Side-chain changes in a nanobody designed against a Vibrionaceae phage protein

The starting design was a 119-residue nanobody (VHH) that sat against a helical surface of a phage protein from Vibrionaceae, using its three CDR loops and part of its framework. All structures and binding outcomes described here were computed, and none was measured.

Target sequence: MSEIIEQIEWLKRQFSSEAKKVRTNARERINYTYYKRVIENTKRKHPNDPLLDGLDVLLFEFYMLAEEYNG

Starting design: QVQLVESGGGLVQAGGSLRLSCAASGYISSFSVMGWYRQAPGKERELVAGITIRSGTTYYADSVKGRFTISRDNAKNTVYLQMNSLKPEDTAVYYCAAYNSGDDPAAYWGQGTQVTVSS

This is the structural model for those sequences.
Amino acid sequence: MSEIIEQIEWLKRQFSSEAKKVRTNARERINYTYYKRVIENTKRKHPNDPLLDGLDVLLFEFYMLAEEYNG
Amino acid sequence: QVQLVESGGGLVQAGGSLRLSCAASGYISSFSVMGWYRQAPGKERELVAGITIRSGTTYYADSVKGRFTISRDNAKNTVYLQMNSLKPEDTAVYYCAAYNSGDDPAAYWGQGTQVTVSS
């Protein structure tokens, strides 16, 4: 599995875990800044790779989930 | 000041179609993603569809794949959601959202438009 595909799959698993926290009213905060940093580092390593376009949607989901849970 | 304005919601029979529009106005530096969320009464808000502005890559929730199509008009900063083969479970308030992932990241939401699908 390529490094970029592995990273995308890892992020998808993290999003599922964070969404479960919201559904179960867990007290942990969603760390949007951490996931933003991971995605930006992946983009830096693989500039202009079309597989990275999906990461912007995933980051959007993390941001929206963090706003809903933390607000 | 960014504003997202939805239109196109309404009442439709099951099996019917609706087309939602979302126009962005105001100070628009650079959106990386625009998309649609929905929230039915008593349910969590869910991402329905998204589109990247740079390349037009699309995302769909599994529940709408094959029935909904997101598209964009980059000249107008407008996205559309074509909803076909509508089902009663598609009934919800649909929200347009946009995300700027630059140095000052921010998300913007519309006021929502009601979509009601009757059996």
């Amino acid at each position: 599995m390529s490094e970029i595909i592995e990273q995308i799959e890892w992020l998808k698993r993290q999003f599922s875990s964070e969404a479960k926290k919201v559904r179960t009213n867990a007290r942990e905060r969603i760390n949007y800044t951490y996931y933003k940093r991971v995605i930006e580092n992946t983009k830096r390593k693989h500039p202009n790779d079309p597989l990275l376009d999906g990461l912007d949607v995933l980051l959007f989901e993390f941001y929206m989930l963090a706003e809903e849970y933390n607000g | 000041q960014v504003q997202l304005v939805e239109s196109g919601g309404g009442l439709v029979q099951a099996g019917g179609s609706l087309r939602l529009s979302c126009a962005a106005s105001g100070y628009i530096s650079s959106f990386s993603v625009m998309g649609w969320y929905r929230q039915a009464p008593g349910k969590e808000r869910e991402l329905v569809a998204g589109i990247t502005i740079r390349s037009g890559t699309t995302y769909y929730a599994d529940s709408v794949k094959g029935r909904f199509t997101i598209s964009r008009d980059n000249a107008k900063n407008t996205v559309y959601l074509q909803m076909n083969s509508l089902k009663p479970e598609d009934t919800a308030v649909y929200y347009c959202a946009a995300y700027n992932s630059g140095d000052d990241p921010a998300a913007y939401w519309g006021q929502g438009t009601q979509v009601t699908v009757s059996s």

Residues are numbered sequentially along each chain, without an antibody numbering scheme. The interface centred on the target's F60, Y63 and M64, which were covered by the binder's Y37, A97, Y99, A107 and W109. Binder Y99 also lay against target L59 and hydrogen-bonded to target Y32. To one side, the binder's V33, T52, S55, T57 and Y59 met the target's D53, D56 and V57. To the other, framework residues E44 and L47 touched the target's R23 and E61. Each variant was made from, and compared with, the best design so far, called the reference.

(1) With A107Q in place, the binder was predicted to underperform the starting design. The alanine, in CDR3, had rested against the target's Y63 and M64, whereas the glutamine variant could not be placed reliably on the target. A longer, polar side chain probably fitted poorly against this largely hydrophobic patch. Alanine was kept.

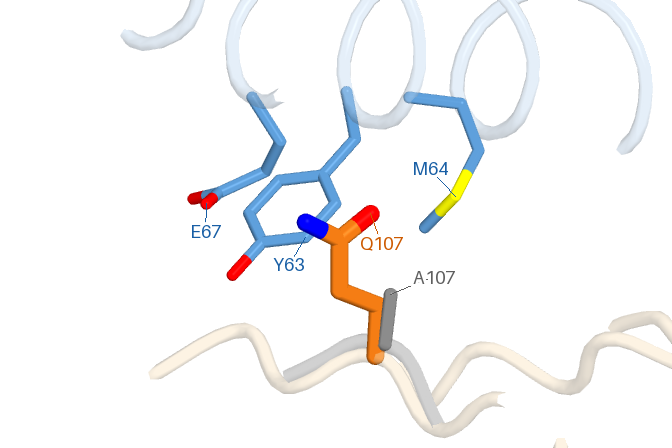
A107Q laid onto the earlier design's pose, with the old side chain in gray, the new one in orange and the target's Y63, M64 and E67 in blue. Each close-up shows one of several predicted models, with close polar atoms joined by dashes; the text counts only contacts that most of the models share.

(2) According to the prediction, A97W made the binder about as good at holding the target as before. Both residues at this CDR3 position lay against target F60. Binder W109 gained contact with F60, while binder A107 lost contact with target M64. The large ring seemed to redistribute the packing without improving it, and the change was not adopted.

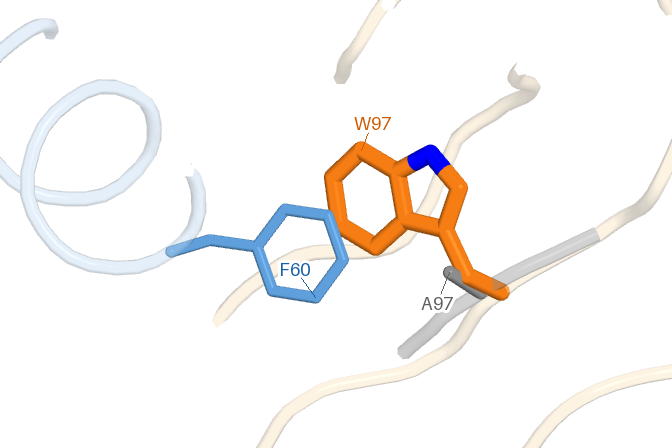
A97W beside the target's F60.

(3) The binder bearing S101K was predicted to engage the target more tightly than the reference did. The CDR3 serine had only grazed the target's K36 and E40. Lysine reached target D56, lying against it and forming a salt bridge, which plausibly outweighed its proximity to the positive charge of target K43. Elsewhere, binder Y37 gained a hydrogen bond to target E61 and binder T57 met target G54, although binder A107 lost contact with target M64. This variant became the reference.

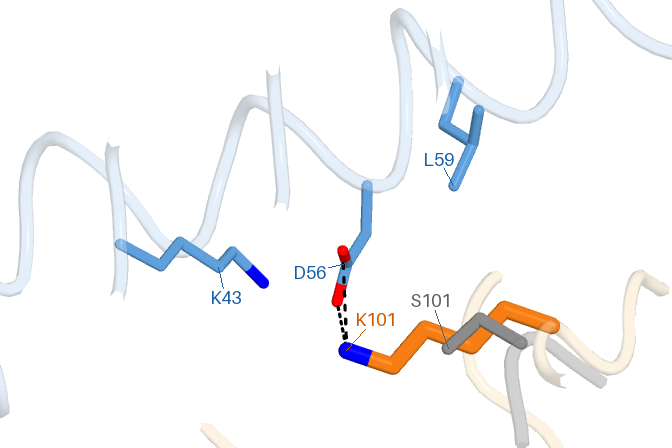
S101K with the target's K43, D56 and L59.

(4) K101H was predicted to reduce affinity. Where lysine had paired with target D56, histidine left the complex without a dependable modelled arrangement. Histidine is shorter and mostly uncharged at neutral pH, so it probably could not replace that salt bridge. Lysine stayed.

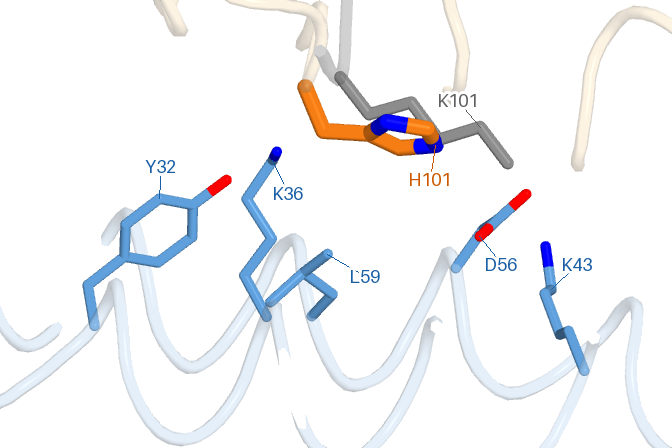
K101H with the target's Y32, K36, K43, D56 and L59.

(5) With A97T in place, the binder outperformed the reference in the prediction. Threonine lay against target F60, as alanine had, and the hydrogen bond from binder Y37 to target E61 disappeared. These contacts did not explain the gain, though a small branched side chain may have filled the space beside F60 more snugly than alanine or tryptophan. A97T was carried forward.

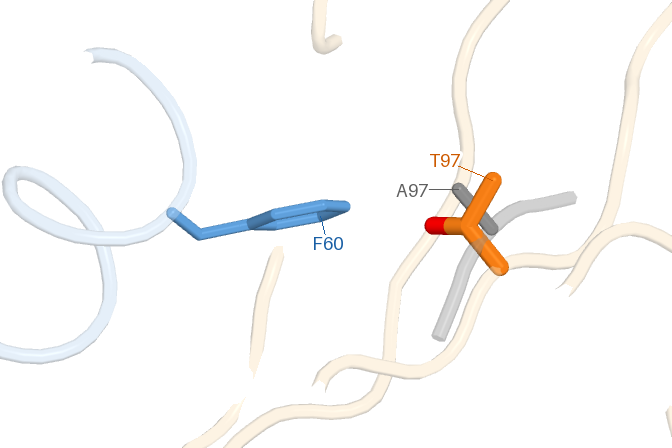
A97T beside the target's F60.

(6) T52Y, T57K and Y99T together made the binder far worse at holding the target, according to the prediction. In CDR2, T52 had hydrogen-bonded to target D53 and T57 had touched target G54. In CDR3, Y99 had covered the target's L59, F60 and Y63 and bonded to its Y32. No credible pose emerged for the variant. Removing the central ring was a plausible cause, but the effects of the three changes could not be separated, and all were discarded.

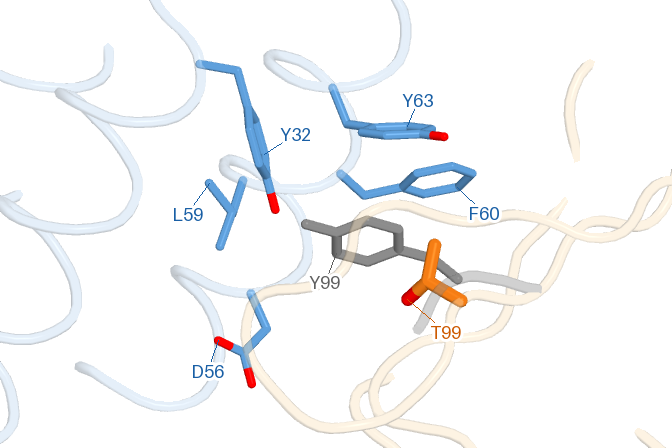
Y99T laid onto the earlier design's pose, with the target's Y32, D56, L59, F60 and Y63.

(7) The binder bearing K101E was expected to engage the target less tightly than the reference did. Glutamate gave up the salt bridge to target D56 for one to target K36, and came close to the negative charge of target E40. The backbone hydrogen bond from binder G102 to K36 was also lost. New hydrogen bonds, from binder T57 to target D53 and from the backbone of binder A106 to target Y63, evidently did not compensate. Taken with the serine and histidine results, this suggested that a long, positive side chain best suited a site flanked by D56 and E40. Lysine was retained.

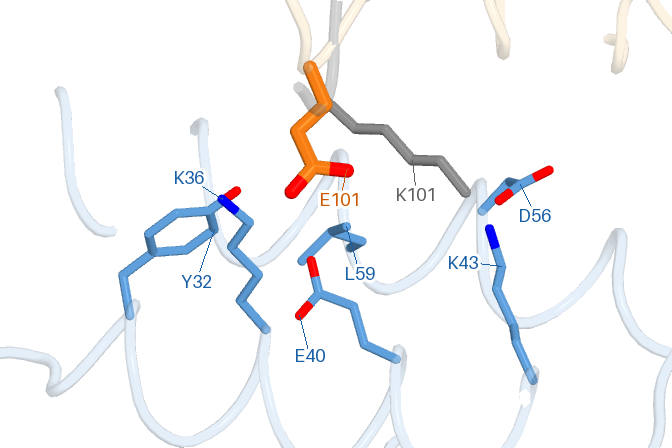
K101E with the target's Y32, K36, E40, K43, D56 and L59.

(8) D103Q was roughly neutral for predicted affinity. Aspartate and glutamine at this CDR3 position each only brushed target K36, so the negative charge apparently contributed little. The reference was unchanged.

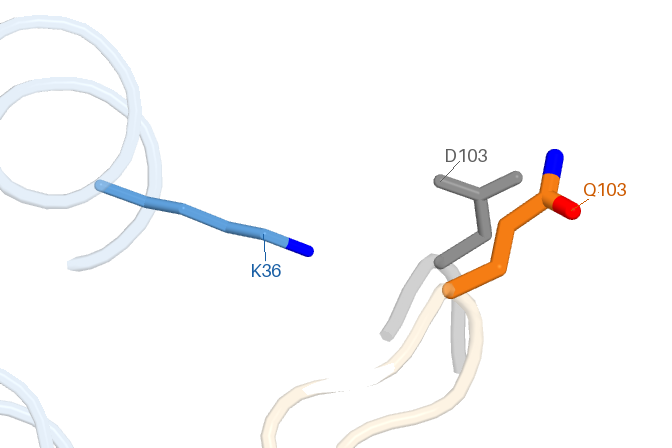
D103Q near the target's K36.

(9) With Y99A in place, the binder was predicted to fall far short of the reference. The change removed both the ring that covered the target's L59, F60 and Y63 and the hydroxyl that bonded to its Y32, and the model no longer settled on a clear binding position. A methyl group presumably left too much of this hydrophobic surface uncovered. Damage at position 99 could therefore also have accounted for the result of variant 6. Tyrosine was kept.

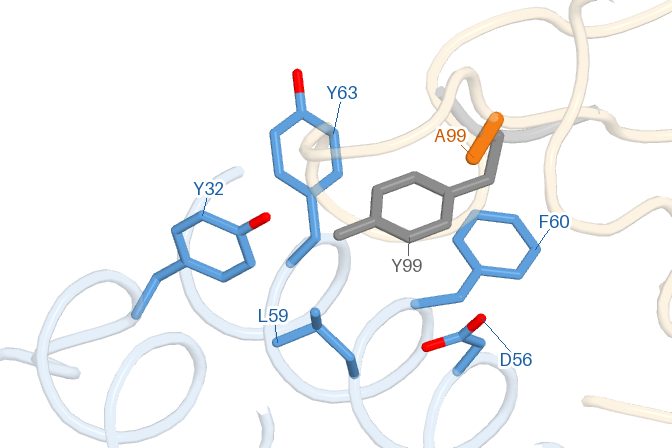
Y99A laid onto the earlier design's pose, with the target's Y32, D56, L59, F60 and Y63.

(10) According to the prediction, Y99F made the binder better at holding the target. Phenylalanine lost the hydrogen bond to target Y32 but lay against that residue, and it preserved the contacts with the target's L59, F60 and Y63. Set beside the alanine result, this implied that the ring was what mattered. The hydroxyl may have cost more to bury than its hydrogen bond returned. This variant became the reference.

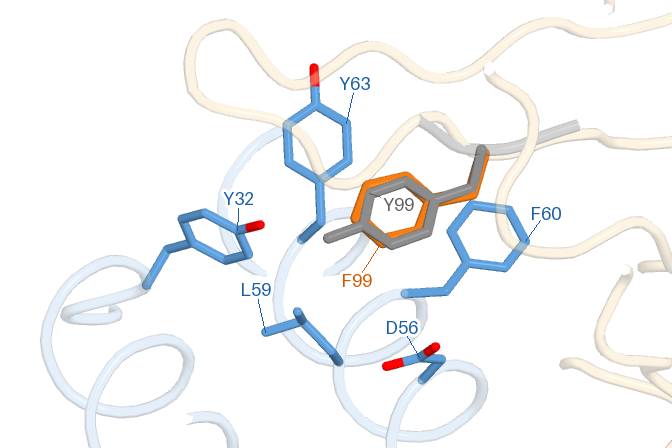
Y99F with the target's Y32, D56, L59, F60 and Y63.

(11) The binder bearing Y59H was modelled to engage the target about as tightly as the reference did. Either ring at this CDR2 position rested on target V57. A salt bridge appeared between binder R45 and target E68 without a net benefit, and tyrosine stayed.

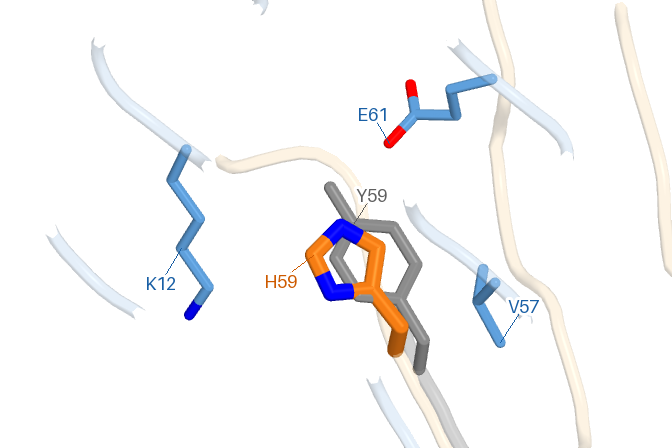
Y59H with the target's K12, V57 and E61.

(12) S32D, T52V and G102E together enhanced predicted affinity. Binder position 32, in CDR1, made no lasting contact before or after. Valine at binder position 52 gave up threonine's hydrogen bond to target D53 and only skimmed the target's D53, D56 and V57. Glutamate at binder position 102 lost glycine's backbone hydrogen bond to target K36 and sat near the like-charged target E40. These local effects did not explain the improvement. Farther away, binder V33 gained contact with target F60, and binder R45 gained a hydrogen bond to the backbone of target M64 and a salt bridge to target E67, while the binder's S55, T57 and K101 each lost some contact. The binder may have settled slightly differently, but no single change could be credited. All three were carried forward.

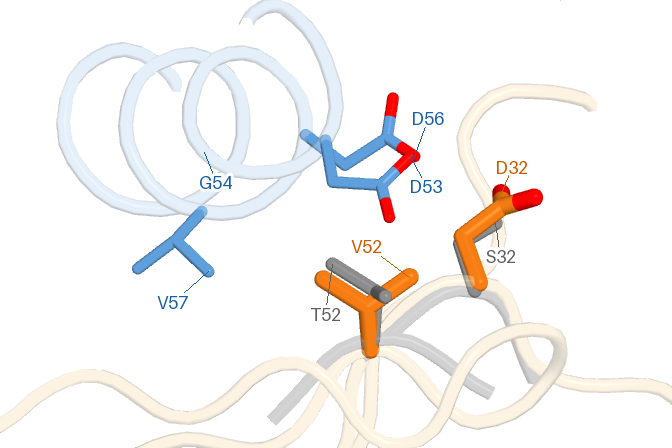
T52V and S32D with the target's D53, G54, D56 and V57.

(13) With A107S in place, the binder roughly matched the reference in the prediction. Serine kept the contact with target Y63 but not with target M64, and binder V52 moved against target D53. Given the glutamine result, small size seemed to matter more here than strict hydrophobicity. Alanine was retained.

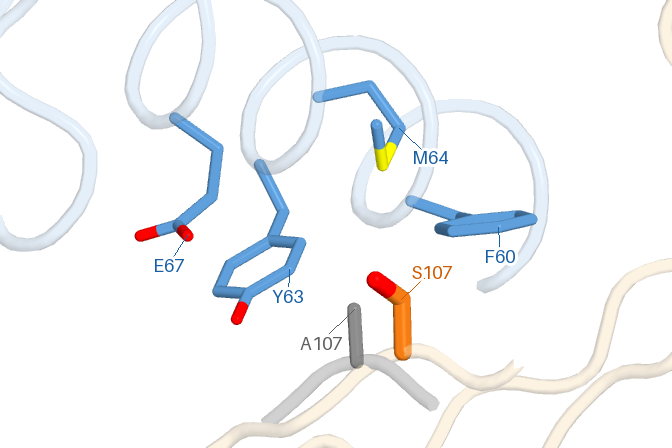
A107S with the target's F60, Y63, M64 and E67.

(14) According to the prediction, A106H made the binder worse at holding the target. The CDR3 alanine had lain against target Y63 and hydrogen-bonded to it through the backbone, whereas histidine hardly reached it. Binder R45 also lost its salt bridge to target E67 and its packing against target E68. Added packing by the binder's V52, F99 and K101 did not make up the difference. The bulkier residue probably kept the loop from sitting close to Y63, and it was not adopted.

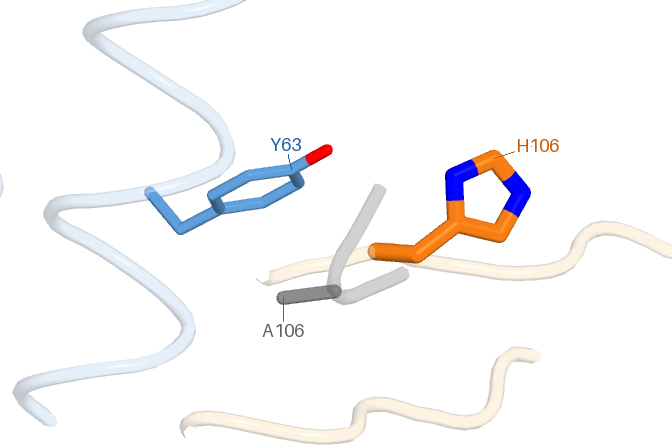
A106H beside the target's Y63.

(15) The binder bearing A98P, E102D and P105F, all in CDR3, was predicted to engage the target far less tightly than the reference did. Position 98 remained in marginal contact with target F60, position 102 went from lying near target E40 to grazing target K36, and position 105 lost its faint contact with target Y63. Larger losses lay in the framework, where binder E44 lost its salt bridge to target R23 and binder R45 its bonds to the target's M64 and E67. Adding one proline and removing another may have reshaped the loop and shifted the binder. None of the changes was kept.

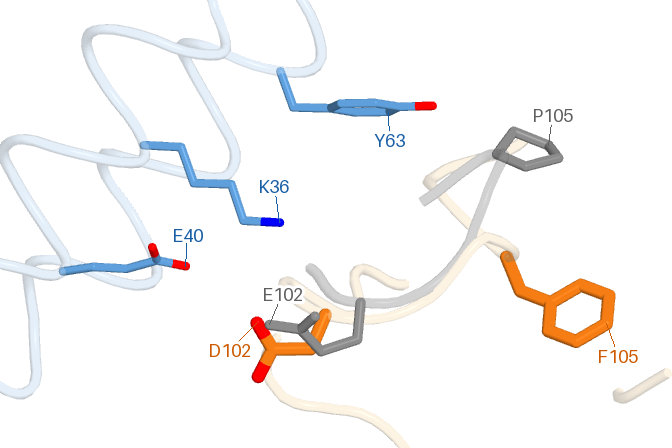
E102D and P105F with the target's K36, E40 and Y63.

(16) P105F alone caused a large drop in predicted affinity. Like proline, phenylalanine made only slight contact with target Y63. Binder E44 again lost its salt bridge to target R23, and a salt bridge from binder K101 to target D56 did not offset the loss. This change was thus enough to produce a decline like that of variant 15. Proline's role was probably indirect, holding CDR3 in a shape that let the framework meet the target, and it was retained.

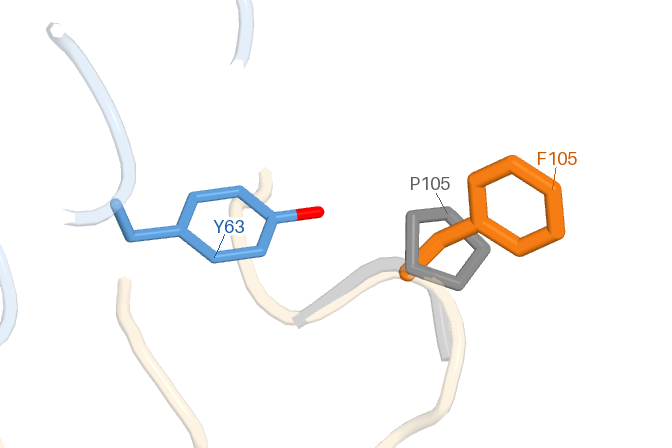
P105F near the target's Y63.

(17) With E102Y in place, the binder was predicted to perform about as well as the reference. Tyrosine removed the like-charge pairing with target E40 but scarcely touched that residue, and binder K101 regained its salt bridge to target D56. The lack of a net effect suggested that this peripheral position did not need a negative charge. The reference was unchanged.

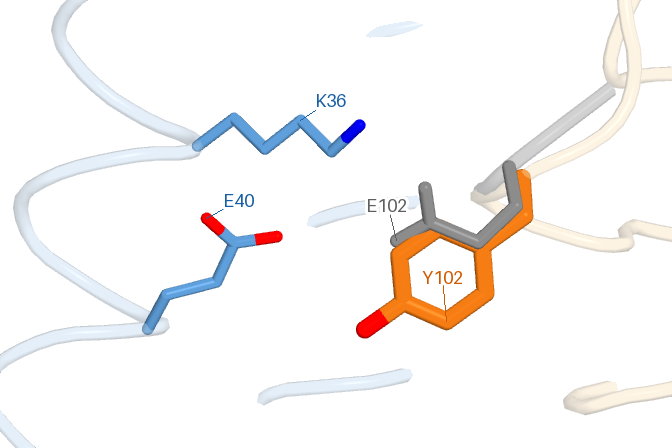
E102Y with the target's K36 and E40.

The best design overall was variant 12, which carried S32D, T52V, A97T, Y99F, S101K and G102E. It was predicted to bind far better than the starting design, and its interface was modelled with confidence.

Final design: QVQLVESGGGLVQAGGSLRLSCAASGYISSFDVMGWYRQAPGKERELVAGIVIRSGTTYYADSVKGRFTISRDNAKNTVYLQMNSLKPEDTAVYYCTAFNKEDDPAAYWGQGTQVTVSS

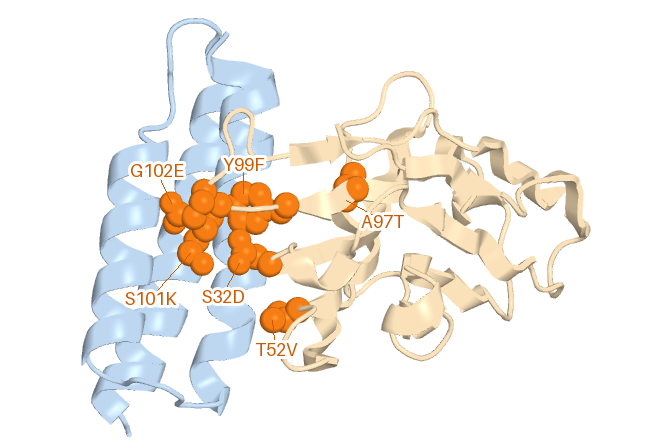
The whole final complex, with the target in pale blue, the binder in pale orange and the side chains that differ from the start as orange spheres.

The predictions favored a binder that closely covered the target's L59, F60, Y63 and M64. This called for an aromatic ring at binder position 99, with phenylalanine preferred to tyrosine, along with threonine at 97 and small residues at 106 and 107, supported by framework Y37 and W109. Lysine was the best residue tried at 101. It first paired with target D56, although in the final model it lay against target L59 and bonded to target K36 through its backbone. Polar contacts flanked this core, with the binder's S55 and T57 bonding to target D53, binder E44 to target R23, and binder R45 to the target's E67 and E68. Binder positions 59, 102 and 103 tolerated the single changes tried. The predictions argued against removing the ring at 99, placing histidine or glutamate at 101, adding bulk at 106 or 107, and replacing the proline at 105 with phenylalanine.